# Mutating an antibody Fv against peptide chain release factor 2

The target was peptide chain release factor 2 from Sphingobacteriales, possibly a single domain of it: MTYKEQYLYLKQKTADSYNLWIKAQNQLASDEDGFLNEQLWDNLEFSASDLQKSQNEFNKFCSIIRKGKFSAHDILGEQQACA

The starting Fv, numbered sequentially along each chain, was: VH: QVQLVQSGAEVKKPGSSVKVSCKASGGTISGFGISWVRQAPGQGLEWMGWIYPLLGITNYAQKFQGRVIITADESSNTAYMELNSLKSEDTAVYYCAKLRIFFNIKKSGTIILLIFIWGQGTMVTVSS VL: DIVLTQTPLSLPVSLGDQASISCRSSQSLLNSDGYTLLHWYLQKPGQSPKLLIYKVSKRLSGVPDRFSGSGSGTDFTLKISRVEAEDLGVYFCSQSDESNTITFGAGTKLELK

A model of the two together, with the target as the first chain:
Amino acid sequence: MTYKEQYLYLKQKTADSYNLWIKAQNQLASDEDGFLNEQLWDNLEFSASDLQKSQNEFNKFCSIIRKGKFSAHDILGEQQACA
Amino acid sequence: QVQLVQSGAEVKKPGSSVKVSCKASGGTISGFGISWVRQAPGQGLEWMGWIYPLLGITNYAQKFQGRVIITADESSNTAYMELNSLKSEDTAVYYCAKLRIFFNIKKSGTIILLIFIWGQGTMVTVSS
Amino acid sequence: DIVLTQTPLSLPVSLGDQASISCRSSQSLLNSDGYTLLHWYLQKPGQSPKLLIYKVSKRLSGVPDRFSGSGSGTDFTLKISRVEAEDLGVYFCSQSDESNTITFGAGTKLELK
């Protein structure tokens, strides 16, 4: 397995978590009494914390790459996506 | 249910700084925001600012802009409020509170804020 | 900044009385999404504040139905139909607006005559 494969996996995992968080936001907005619905709030807060975990995992991986002794070509490809 | 436990009382001299901690349990701090509110003895509630750790966003009341720093540490599930250049007028009970944050992107995109569950408060006394 | 003006600042009552607390804002609290983000808190002696009512009239779970909130625009009211000893303390109205700031009224102390 390459660093590129791990990068793409973590990037997709973060994107999926973001979309779930956006979906939770939209569900609260669509329910006429959404602010009374404790389950929608719980889902929003869970999806937010799950997104943070995915972002942290991705950021740690990007930090490892930046500290690794890659060439400028390797860094430019990966670092633009990590920035 | 989320609970917030704050650090203990502090006595400070004018010109110094204080950093109050707010540890969350029963929920992950990145799942919600944290707001800081103070109450001087015998006085009302004064909002200081909030943080939303997921997005790294802070907002401070204009009165405290430049003196207050609000941070969060996800690894310890703890938020912090640091108030610099203390004066005797800063003597107060300092509360952290869970902040419900909602981004209403399906409509006009307003941010909806609700201070919900409060910590026990931390007395900070500033005296010579 | 939006200013919230509470009246009265002190409200002496006998147990069983009706109580009415006013909160007036310096500008309309109706936001672009049609929400009115005005909330009520009770701070009992020696305790942290607790949320009672949010969005003008919505009681938090566990809040007795003797509490009711009403109002629109700039004028809001919290009513207690029959005051009990556990209702004594300081009531604060609060708002958040499209500037993403939060403000509080000065408080109304509900106390025994």
């Amino acid at each position: 397995m390459t660093y590129k494969e791990q990068y793409l996996y973590l990037k997709q995992k973060t994107a999926d978590s973001y979309n779930l968080w956006i979906k939770a936001q939209n569900q609260l907005a669509s329910d006429e009494d959404g602010f009374l619905n404790e389950q929608l709030w719980d889902n929003l807060e869970f999806s937010a914390s799950d997104l943070q975990k995915s972002q942290n995992e991705f950021n740690k991986f990007c930090s490892i790459i930046r500290k690794g002794k890659f060439s400028a070509h390797d860094i430019l490809g990966e670092q633009q996506a990590c920035a | 249910q989320v609970q917030l436990v704050q650090s203990g009382a502090e006595v400070k001299k004018p010109g110094s700084s204080v950093k109050v901690s707010c540890k969350a349990s029963g929920g992950t701090i990145s799942g919600f925001g944290i707001s800081w509110v103070r109450q001087a003895p015998g006085q009302g509630l004064e909002w200081m600012g909030w943080i939303y750790p997921l997005l790294g966003i802070t907002n401070y009341a204009q009165k405290f802009q430049g003196r207050v720093i609000i941070t969060a540490d996800e690894s310890s599930n703890t938020a912090y409020m640091e108030l610099n250049s203390l004066k005797s007028e800063d003597t107060a009970v300092y509360y952290c509170a869970k902040l419900r944050i909602f981004f209403n992107i399906k409509k006009s995109g307003t941010i909806i804020l609700l201070i919900f569950i409060w910590g026990q408060g931390t007395m900070v006394t500033v005296s010579s | 900044d939006i200013v919230l003006t509470q009246t009265p600042l002190s409200l002496p009552v006998s147990l069983g009385d009706q109580a009415s607390i006013s909160c007036r804002s310096s500008q309309s609290l109706l936001n672009s999404d049609g929400y009115t983000l005005l909330h009520w808190y009770l701070q009992k002696p020696g305790q942290s504040p607790k949320l009672l009512i949010y969005k003008v009239s919505k009681r938090l779970s566990g809040v007795p139905d003797r509490f009711s909130g009403s109002g629109s625009g700039t004028d809001f009211t919290l009513k207690i139909s029959r005051v009990e000893a556990e209702d004594l303390g300081v009531y604060f109205c609060s708002q958040s607006d499209e500037s993403n700031t939060i403000t509080f009224g000065a408080g109304t102390k509900l106390e025994l005559k």

All structures and binding changes here were computed predictions, not laboratory measurements.

## 1. Heavy-chain Leu55Phe/Arg100Ser

Leu55 had no steady target contact, while Arg100, in CDR-H3, formed salt bridges with target Glu38 and Glu45 and lay against Trp41. The calculation disfavored this candidate and could not place it confidently. Serine probably lacked the charge and reach to serve those glutamates.

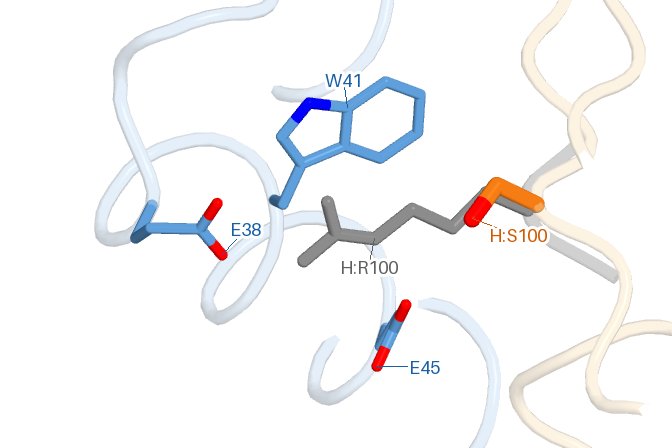
Heavy-chain Arg100Ser overlaid on the parent's pose near target Glu38, Trp41 and Glu45, with the old side chain gray, the new orange and the target blue. The close-ups each come from a single predicted structure, whose polar contacts are dashed; the discussion ignores those that don't recur across predictions.

## 2. Heavy-chain Gly31Leu/Leu54Val/Ile105Leu

Gly31 grazed target Glu45, Ala48 and Ser49, and Ile105 grazed target Ile22. Leu54, in CDR-H2, nestled among target Trp21, Ala48, Leu51 and Gln52. This candidate was expected to be a weaker binder. No reliable pose emerged; perhaps valine underfilled that patch, or leucine crowded the helix.

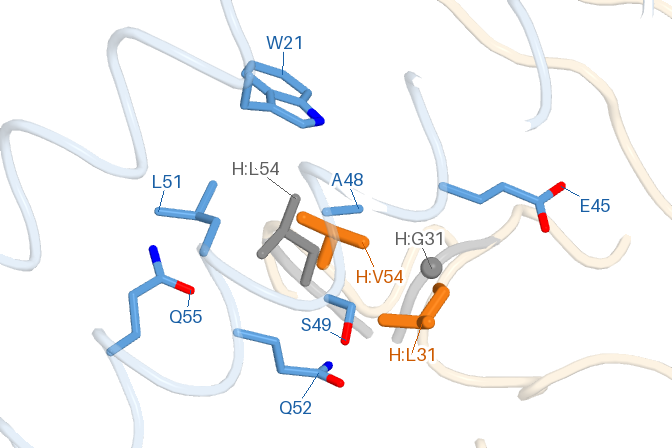
Heavy-chain Gly31Leu/Leu54Val with target Trp21, Glu45, Ala48 and Leu51.

## 3. Heavy-chain Thr28Ala/Gly31Ala/Asn104Asp

Thr28 rested on target Ser49, Gly31 skimmed the same helix, and Asn104 brushed target Ala29. Predicted affinity hardly moved, so the parent stayed. Ala31 settled against target Glu45 and Ser49, perhaps offsetting a looser Ala28 and the lost links from Arg100 to target Glu45 and heavy-chain Lys106 to target Ser30.

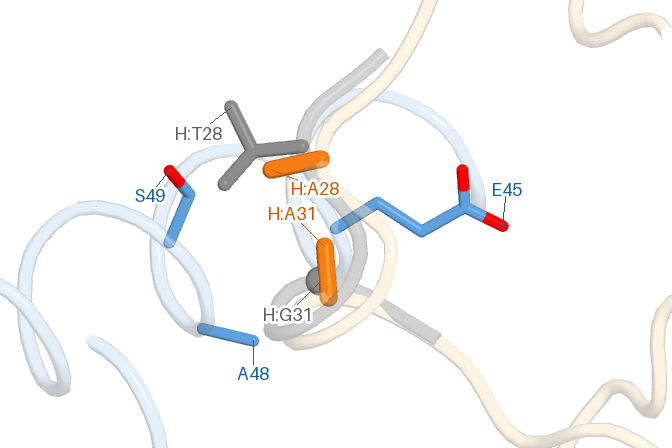
Heavy-chain Thr28Ala/Gly31Ala with target Glu45, Ala48 and Ser49.

## 4. Heavy-chain Thr28Tyr/Ser30His/Arg100Leu

In CDR-H1, Thr28 and Ser30 touched target Ser49 and Gln52 respectively, while Arg100 held the target glutamates. These mutations were expected to hurt. The pose was uncertain, but losing arginine's charge was again a plausible cause.

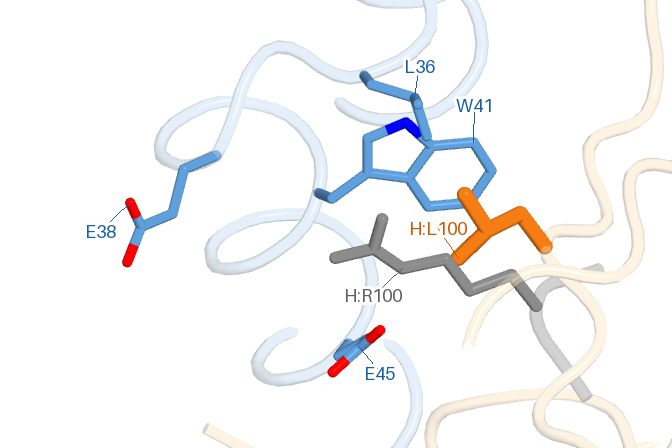
Heavy-chain Arg100Leu with target Leu36, Glu38, Trp41 and Glu45.

## 5. Heavy-chain Gly31Thr/Leu54Tyr

Gly31 lay near target Ala48, and Leu54 occupied the patch beside target Trp21. The pair was expected to reduce affinity. With no dependable pose, crowding by the larger side chains was only a guess.

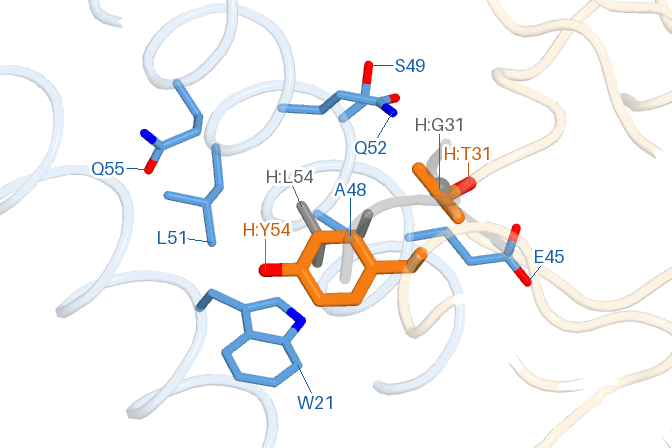
Heavy-chain Gly31Thr/Leu54Tyr with target Trp21, Ala48, Ser49 and Gln52.

## 6. Heavy-chain Arg100Phe/Ile101Phe and light-chain Lys58Ile

Arg100 bridged the target glutamates, Ile101 brushed target Trp41 and Leu44, and Lys58 leaned on target Leu36. The calculation disfavored the combination and found no convincing pose. Phenylalanine might suit a tryptophan, but could not replace salt bridges.

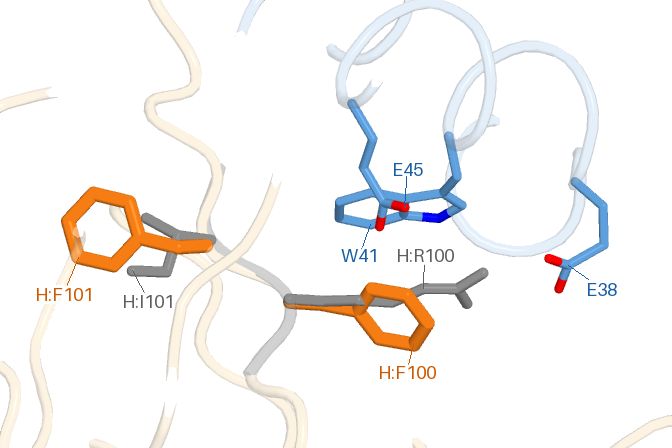
Heavy-chain Arg100Phe/Ile101Phe overlaid on the parent's pose near target Glu38, Trp41 and Glu45.

## 7. Heavy-chain Ile105Ser/Phe116Lys

Both positions lay in CDR-H3, where Ile105 grazed target Ile22 and Phe116 had no steady partner. This candidate was expected to be a far stronger binder and became the parent.

Ser105 only brushed target Asn26, Lys116 made no steady contact, and heavy-chain Phe103 and Lys106 lost contacts. The interface therefore did not explain the gain, though shedding hydrophobic side chains or adding positive charge may have suited the loop.

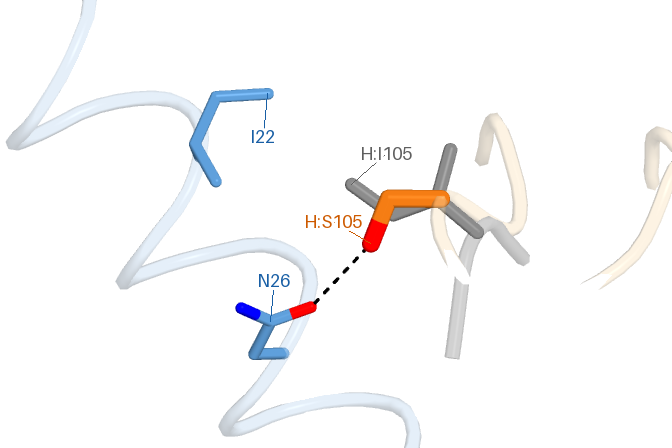
Heavy-chain Ile105Ser with target Ile22 and Asn26.

## 8. Heavy-chain Phe32Tyr/Tyr52Ile/Arg100Ile

Phe32 lightly touched target Glu45, Tyr52 skimmed target Trp21 and Ala48, and Arg100 retained its salt bridges. The calculation strongly disfavored this candidate. It could not be placed reliably, and removing arginine was once more the likeliest, though unisolated, cause.

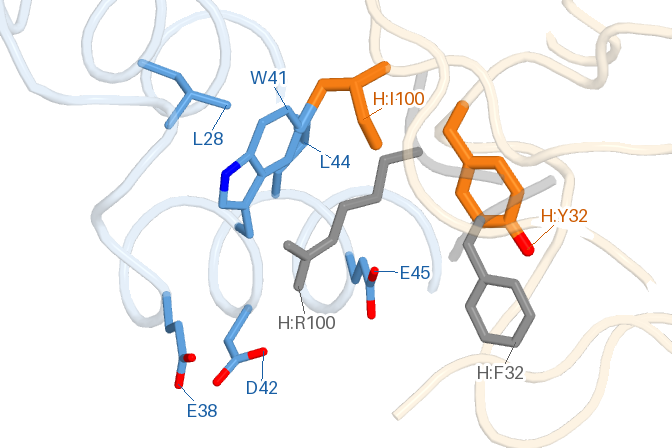
Heavy-chain Phe32Tyr/Arg100Ile with target Glu38, Trp41 and Glu45.

## 9. Heavy-chain Phe102Met/Ile111Val and light-chain Lys58Val

Phe102 sat against target Gln25, Leu28, Ala29 and Phe35, Ile111 touched target Phe35, and Lys58 now paired with target Asp33. Expected binding was about the same, and the parent remained.

Met102 exchanged target Gln25 for Trp41, Val111 lost contact, and Val58 reached target Leu36. Gains nearby may have balanced the lost salt bridges to target Asp33 and Glu45.

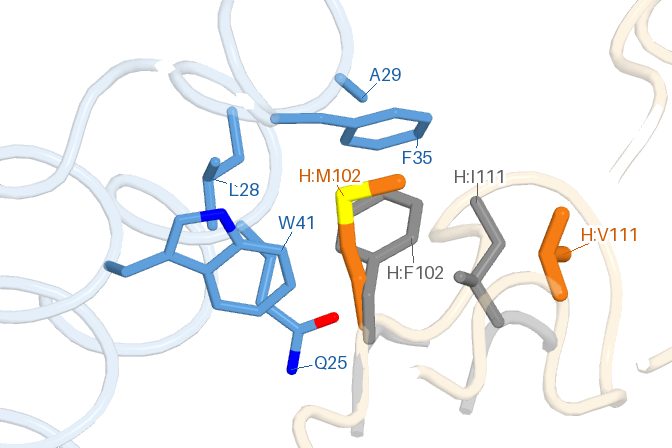
Heavy-chain Phe102Met/Ile111Val with target Leu28, Ala29, Phe35 and Trp41.

## 10. Heavy-chain Phe102Leu and light-chain Lys58Tyr

Phe102 covered the largely nonpolar patch around target Leu28, and Lys58, in CDR-L2, bridged to target Asp33. The mutations were expected to enhance affinity, and both were carried forward.

Leu102 kept the same partners, while Tyr58 lay on target Leu36. Heavy-chain Tyr52 also closed onto target Trp21, and light-chain Lys55 onto target Phe35. Closer overall packing seemed likely, though neither mutation could take sole credit.

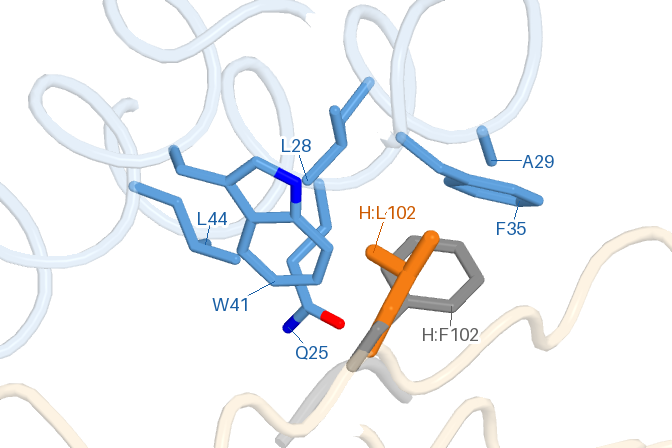
Heavy-chain Phe102Leu with target Gln25, Leu28, Ala29 and Phe35.

## 11. Heavy-chain Leu102Phe/Lys116Leu and light-chain Tyr58Lys

Leu102 and Tyr58 held the contacts just described, and in this parent Lys116 formed a salt bridge with target Glu38. The changes were expected to hurt.

Phe102 traded target Gln25 for Trp41, Lys58 merely grazed target Asp33, and Leu116 had no steady partner. Undoing the previous gain, and losing bridges from Lys116 and heavy-chain Arg100, could each have contributed.

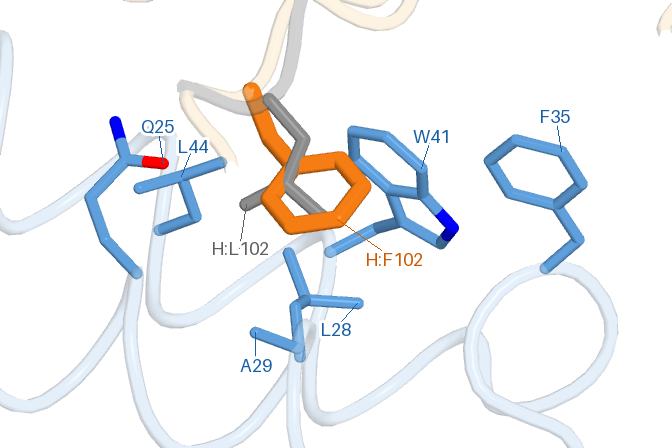
Heavy-chain Leu102Phe with target Leu28, Ala29, Phe35 and Trp41.

## 12. Heavy-chain Thr28Ala/Ile57Glu and light-chain Tyr54Leu

Thr28 hydrogen-bonded to target Ser49, Ile57 had no steady contact, and framework Tyr54 covered target Phe35 and Leu36. The calculation favored this candidate, making it the parent.

Light-chain Leu54 kept those nonpolar partners, suggesting that a ring was unnecessary. Ala28 gave up the hydrogen bond and Glu57 found no partner, so the contacts left the gain unexplained.

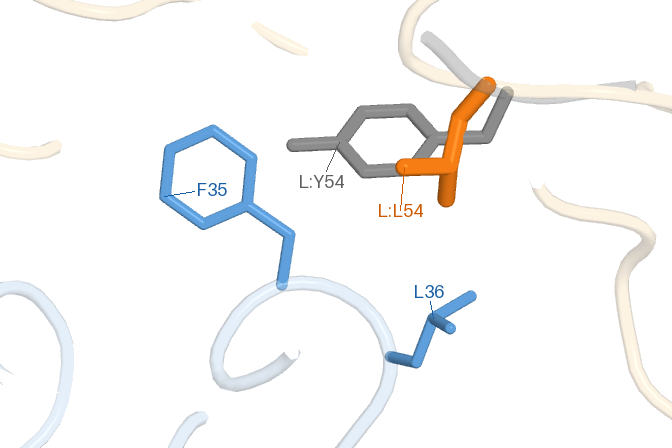
Light-chain Tyr54Leu with target Phe35 and Leu36.

## 13. Heavy-chain Gly31Ala/Ile112Val

Gly31 still skimmed the target helix, and Ile112 rested on target Phe35. The pair was predicted to be neutral and was not kept. Ala31 met target Glu45 and Ser49, and Val112 retained its partner, so these small size changes appeared tolerable.

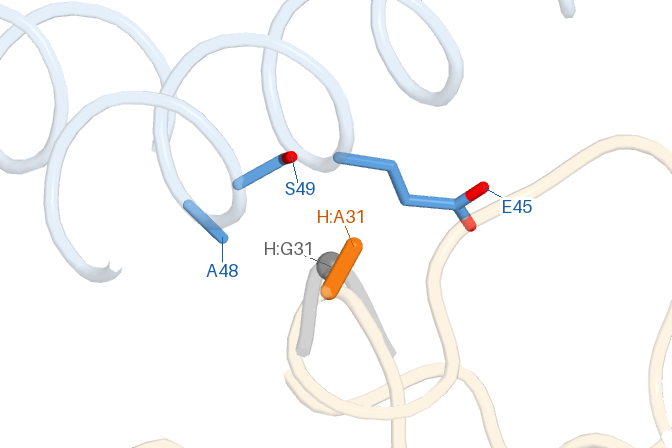
Heavy-chain Gly31Ala with target Glu45, Ala48 and Ser49.

## 14. Heavy-chain Lys98Arg/Ile101Leu and light-chain Tyr58Phe

Lys98 paired with target Glu45, Ile101 brushed target Trp41 and Leu44, and Tyr58 touched target Leu36. A weaker binder was expected. Each replacement preserved its predecessor's contacts, leaving no evident reason why such conservative changes carried a cost.

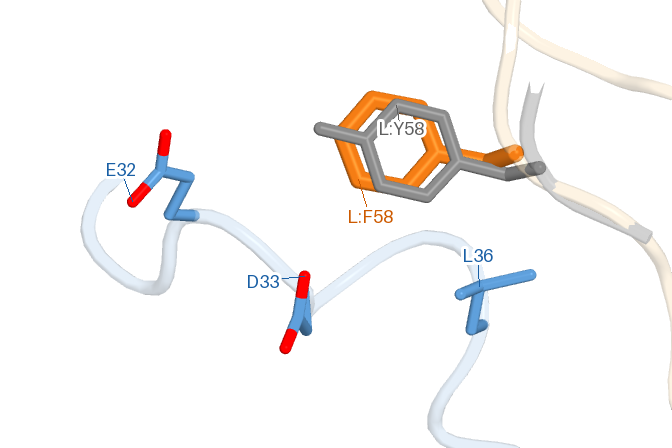
Light-chain Tyr58Phe with target Glu32, Asp33 and Leu36.

## 15. Heavy-chain Leu54Met/Phe103Gln

Leu54 filled its usual patch, while Phe103 lay on target Trp21 and Gln25, with a backbone hydrogen bond to the latter. Predicted affinity was essentially unchanged, and the parent stood.

Both replacements kept those contacts. Flexible, nonpolar methionine plausibly mimicked leucine, and the backbone bond needed no aromatic ring.

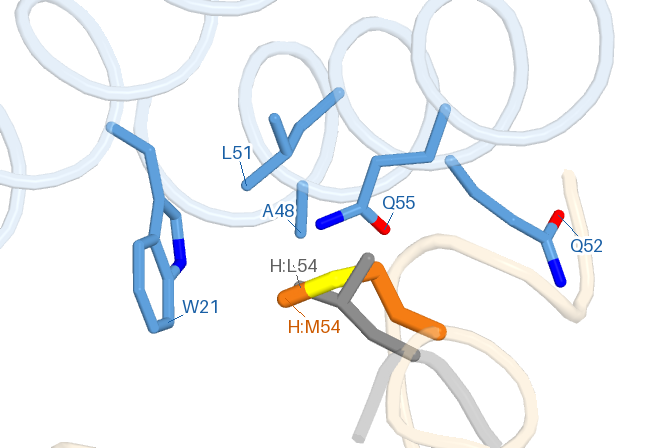
Heavy-chain Leu54Met with target Trp21, Ala48, Leu51 and Gln52.

## 16. Heavy-chain Arg100Tyr/Leu102Gln

Arg100 engaged target Glu38, Trp41 and Glu45, and Leu102 covered the patch around target Leu28. These mutations were expected to reduce affinity.

Tyr100 kept target Trp41 but made no salt bridges, and Gln102 slipped off target Gln25 and Phe35 toward Trp41. Both charge pairing and hydrophobic cover probably suffered.

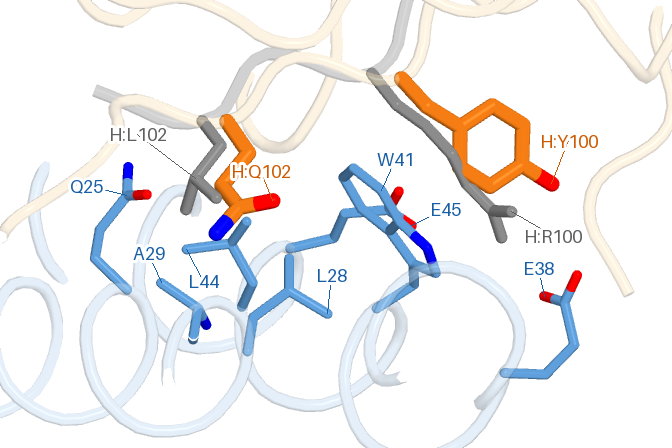
Heavy-chain Arg100Tyr/Leu102Gln with target Leu28, Glu38, Trp41 and Glu45.

## 17. Heavy-chain Phe103Pro and light-chain Tyr58Asp

Phe103 contacted target Trp21 and Gln25, and Tyr58 contacted target Leu36. The calculation was indifferent, so the parent was retained.

Both new side chains kept their partners. Proline cannot donate a backbone hydrogen bond, but heavy-chain Asn104 took over the one to target Gln25, apparently compensating. Heavy-chain Lys116 also lost its bridge to target Glu38.

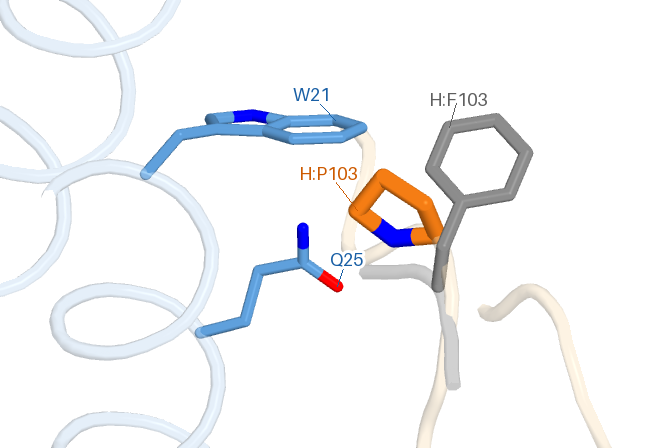
Heavy-chain Phe103Pro with target Trp21 and Gln25.

## 18. Heavy-chain Phe32Leu/Leu54His

Phe32 pressed against target Glu45, and Leu54 against target Trp21, Ala48, Leu51 and Gln52. This candidate was expected to be a far weaker binder.

Leu32 kept its partner. His54 hydrogen-bonded to the backbone of target Ala48, but both it and heavy-chain Glu74 lost their packing against target Gln52. A polar ring probably suited this mostly nonpolar patch poorly, although Leu32 may have contributed.

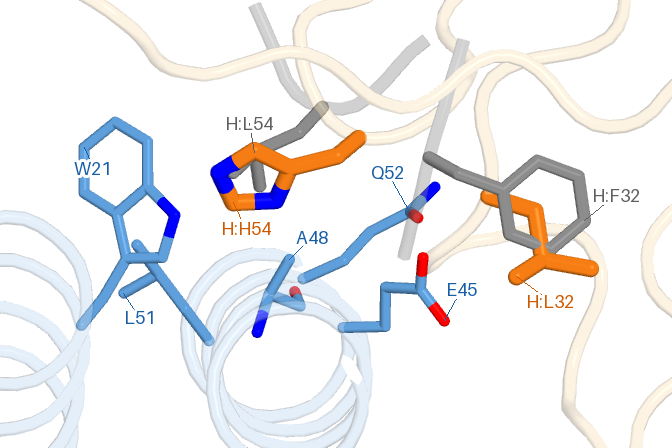
Heavy-chain Phe32Leu/Leu54His with target Trp21, Glu45, Ala48 and Gln52.

## What the predictions favored

The best design was candidate 12, carrying heavy-chain Thr28Ala/Ile57Glu/Phe102Leu/Ile105Ser/Phe116Lys and light-chain Tyr54Leu/Lys58Tyr: VH: QVQLVQSGAEVKKPGSSVKVSCKASGGAISGFGISWVRQAPGQGLEWMGWIYPLLGETNYAQKFQGRVIITADESSNTAYMELNSLKSEDTAVYYCAKLRILFNSKKSGTIILLIKIWGQGTMVTVSS VL: DIVLTQTPLSLPVSLGDQASISCRSSQSLLNSDGYTLLHWYLQKPGQSPKLLILKVSYRLSGVPDRFSGSGSGTDFTLKISRVEAEDLGVYFCSQSDESNTITFGAGTKLELK

It was expected to be a far stronger binder than the starting Fv, and its interface was modelled with moderate confidence.

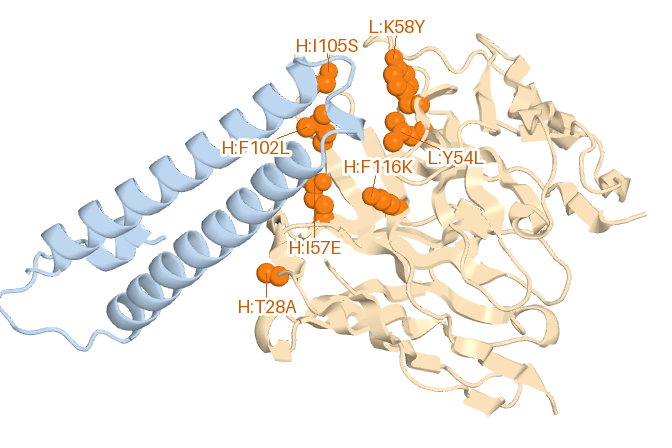
The final complex, with the target pale blue, the binder pale orange and mutated side chains as orange spheres.

The predictions favored positive charge facing target Glu38 and Glu45, supplied by heavy-chain Lys98, Arg100 and Lys116. They also favored leucine at heavy-chain 54, beside target Trp21 and Leu51, and at heavy-chain 102, beside target Leu28 and Phe35; methionine appeared tolerable at either. Light-chain Tyr35, Leu54, Lys55 and Tyr58 together covered target Phe35 and Leu36. Heavy-chain 103 was permissive, and the largest predicted gain came with polar residues at heavy-chain 105 and 116.

Because mutations always came in groups, what to avoid remained an inference. Still, the calculation disfavored every candidate that removed heavy-chain Arg100, enlarged heavy-chain 31 beyond alanine, or put valine, tyrosine or histidine at heavy-chain 54.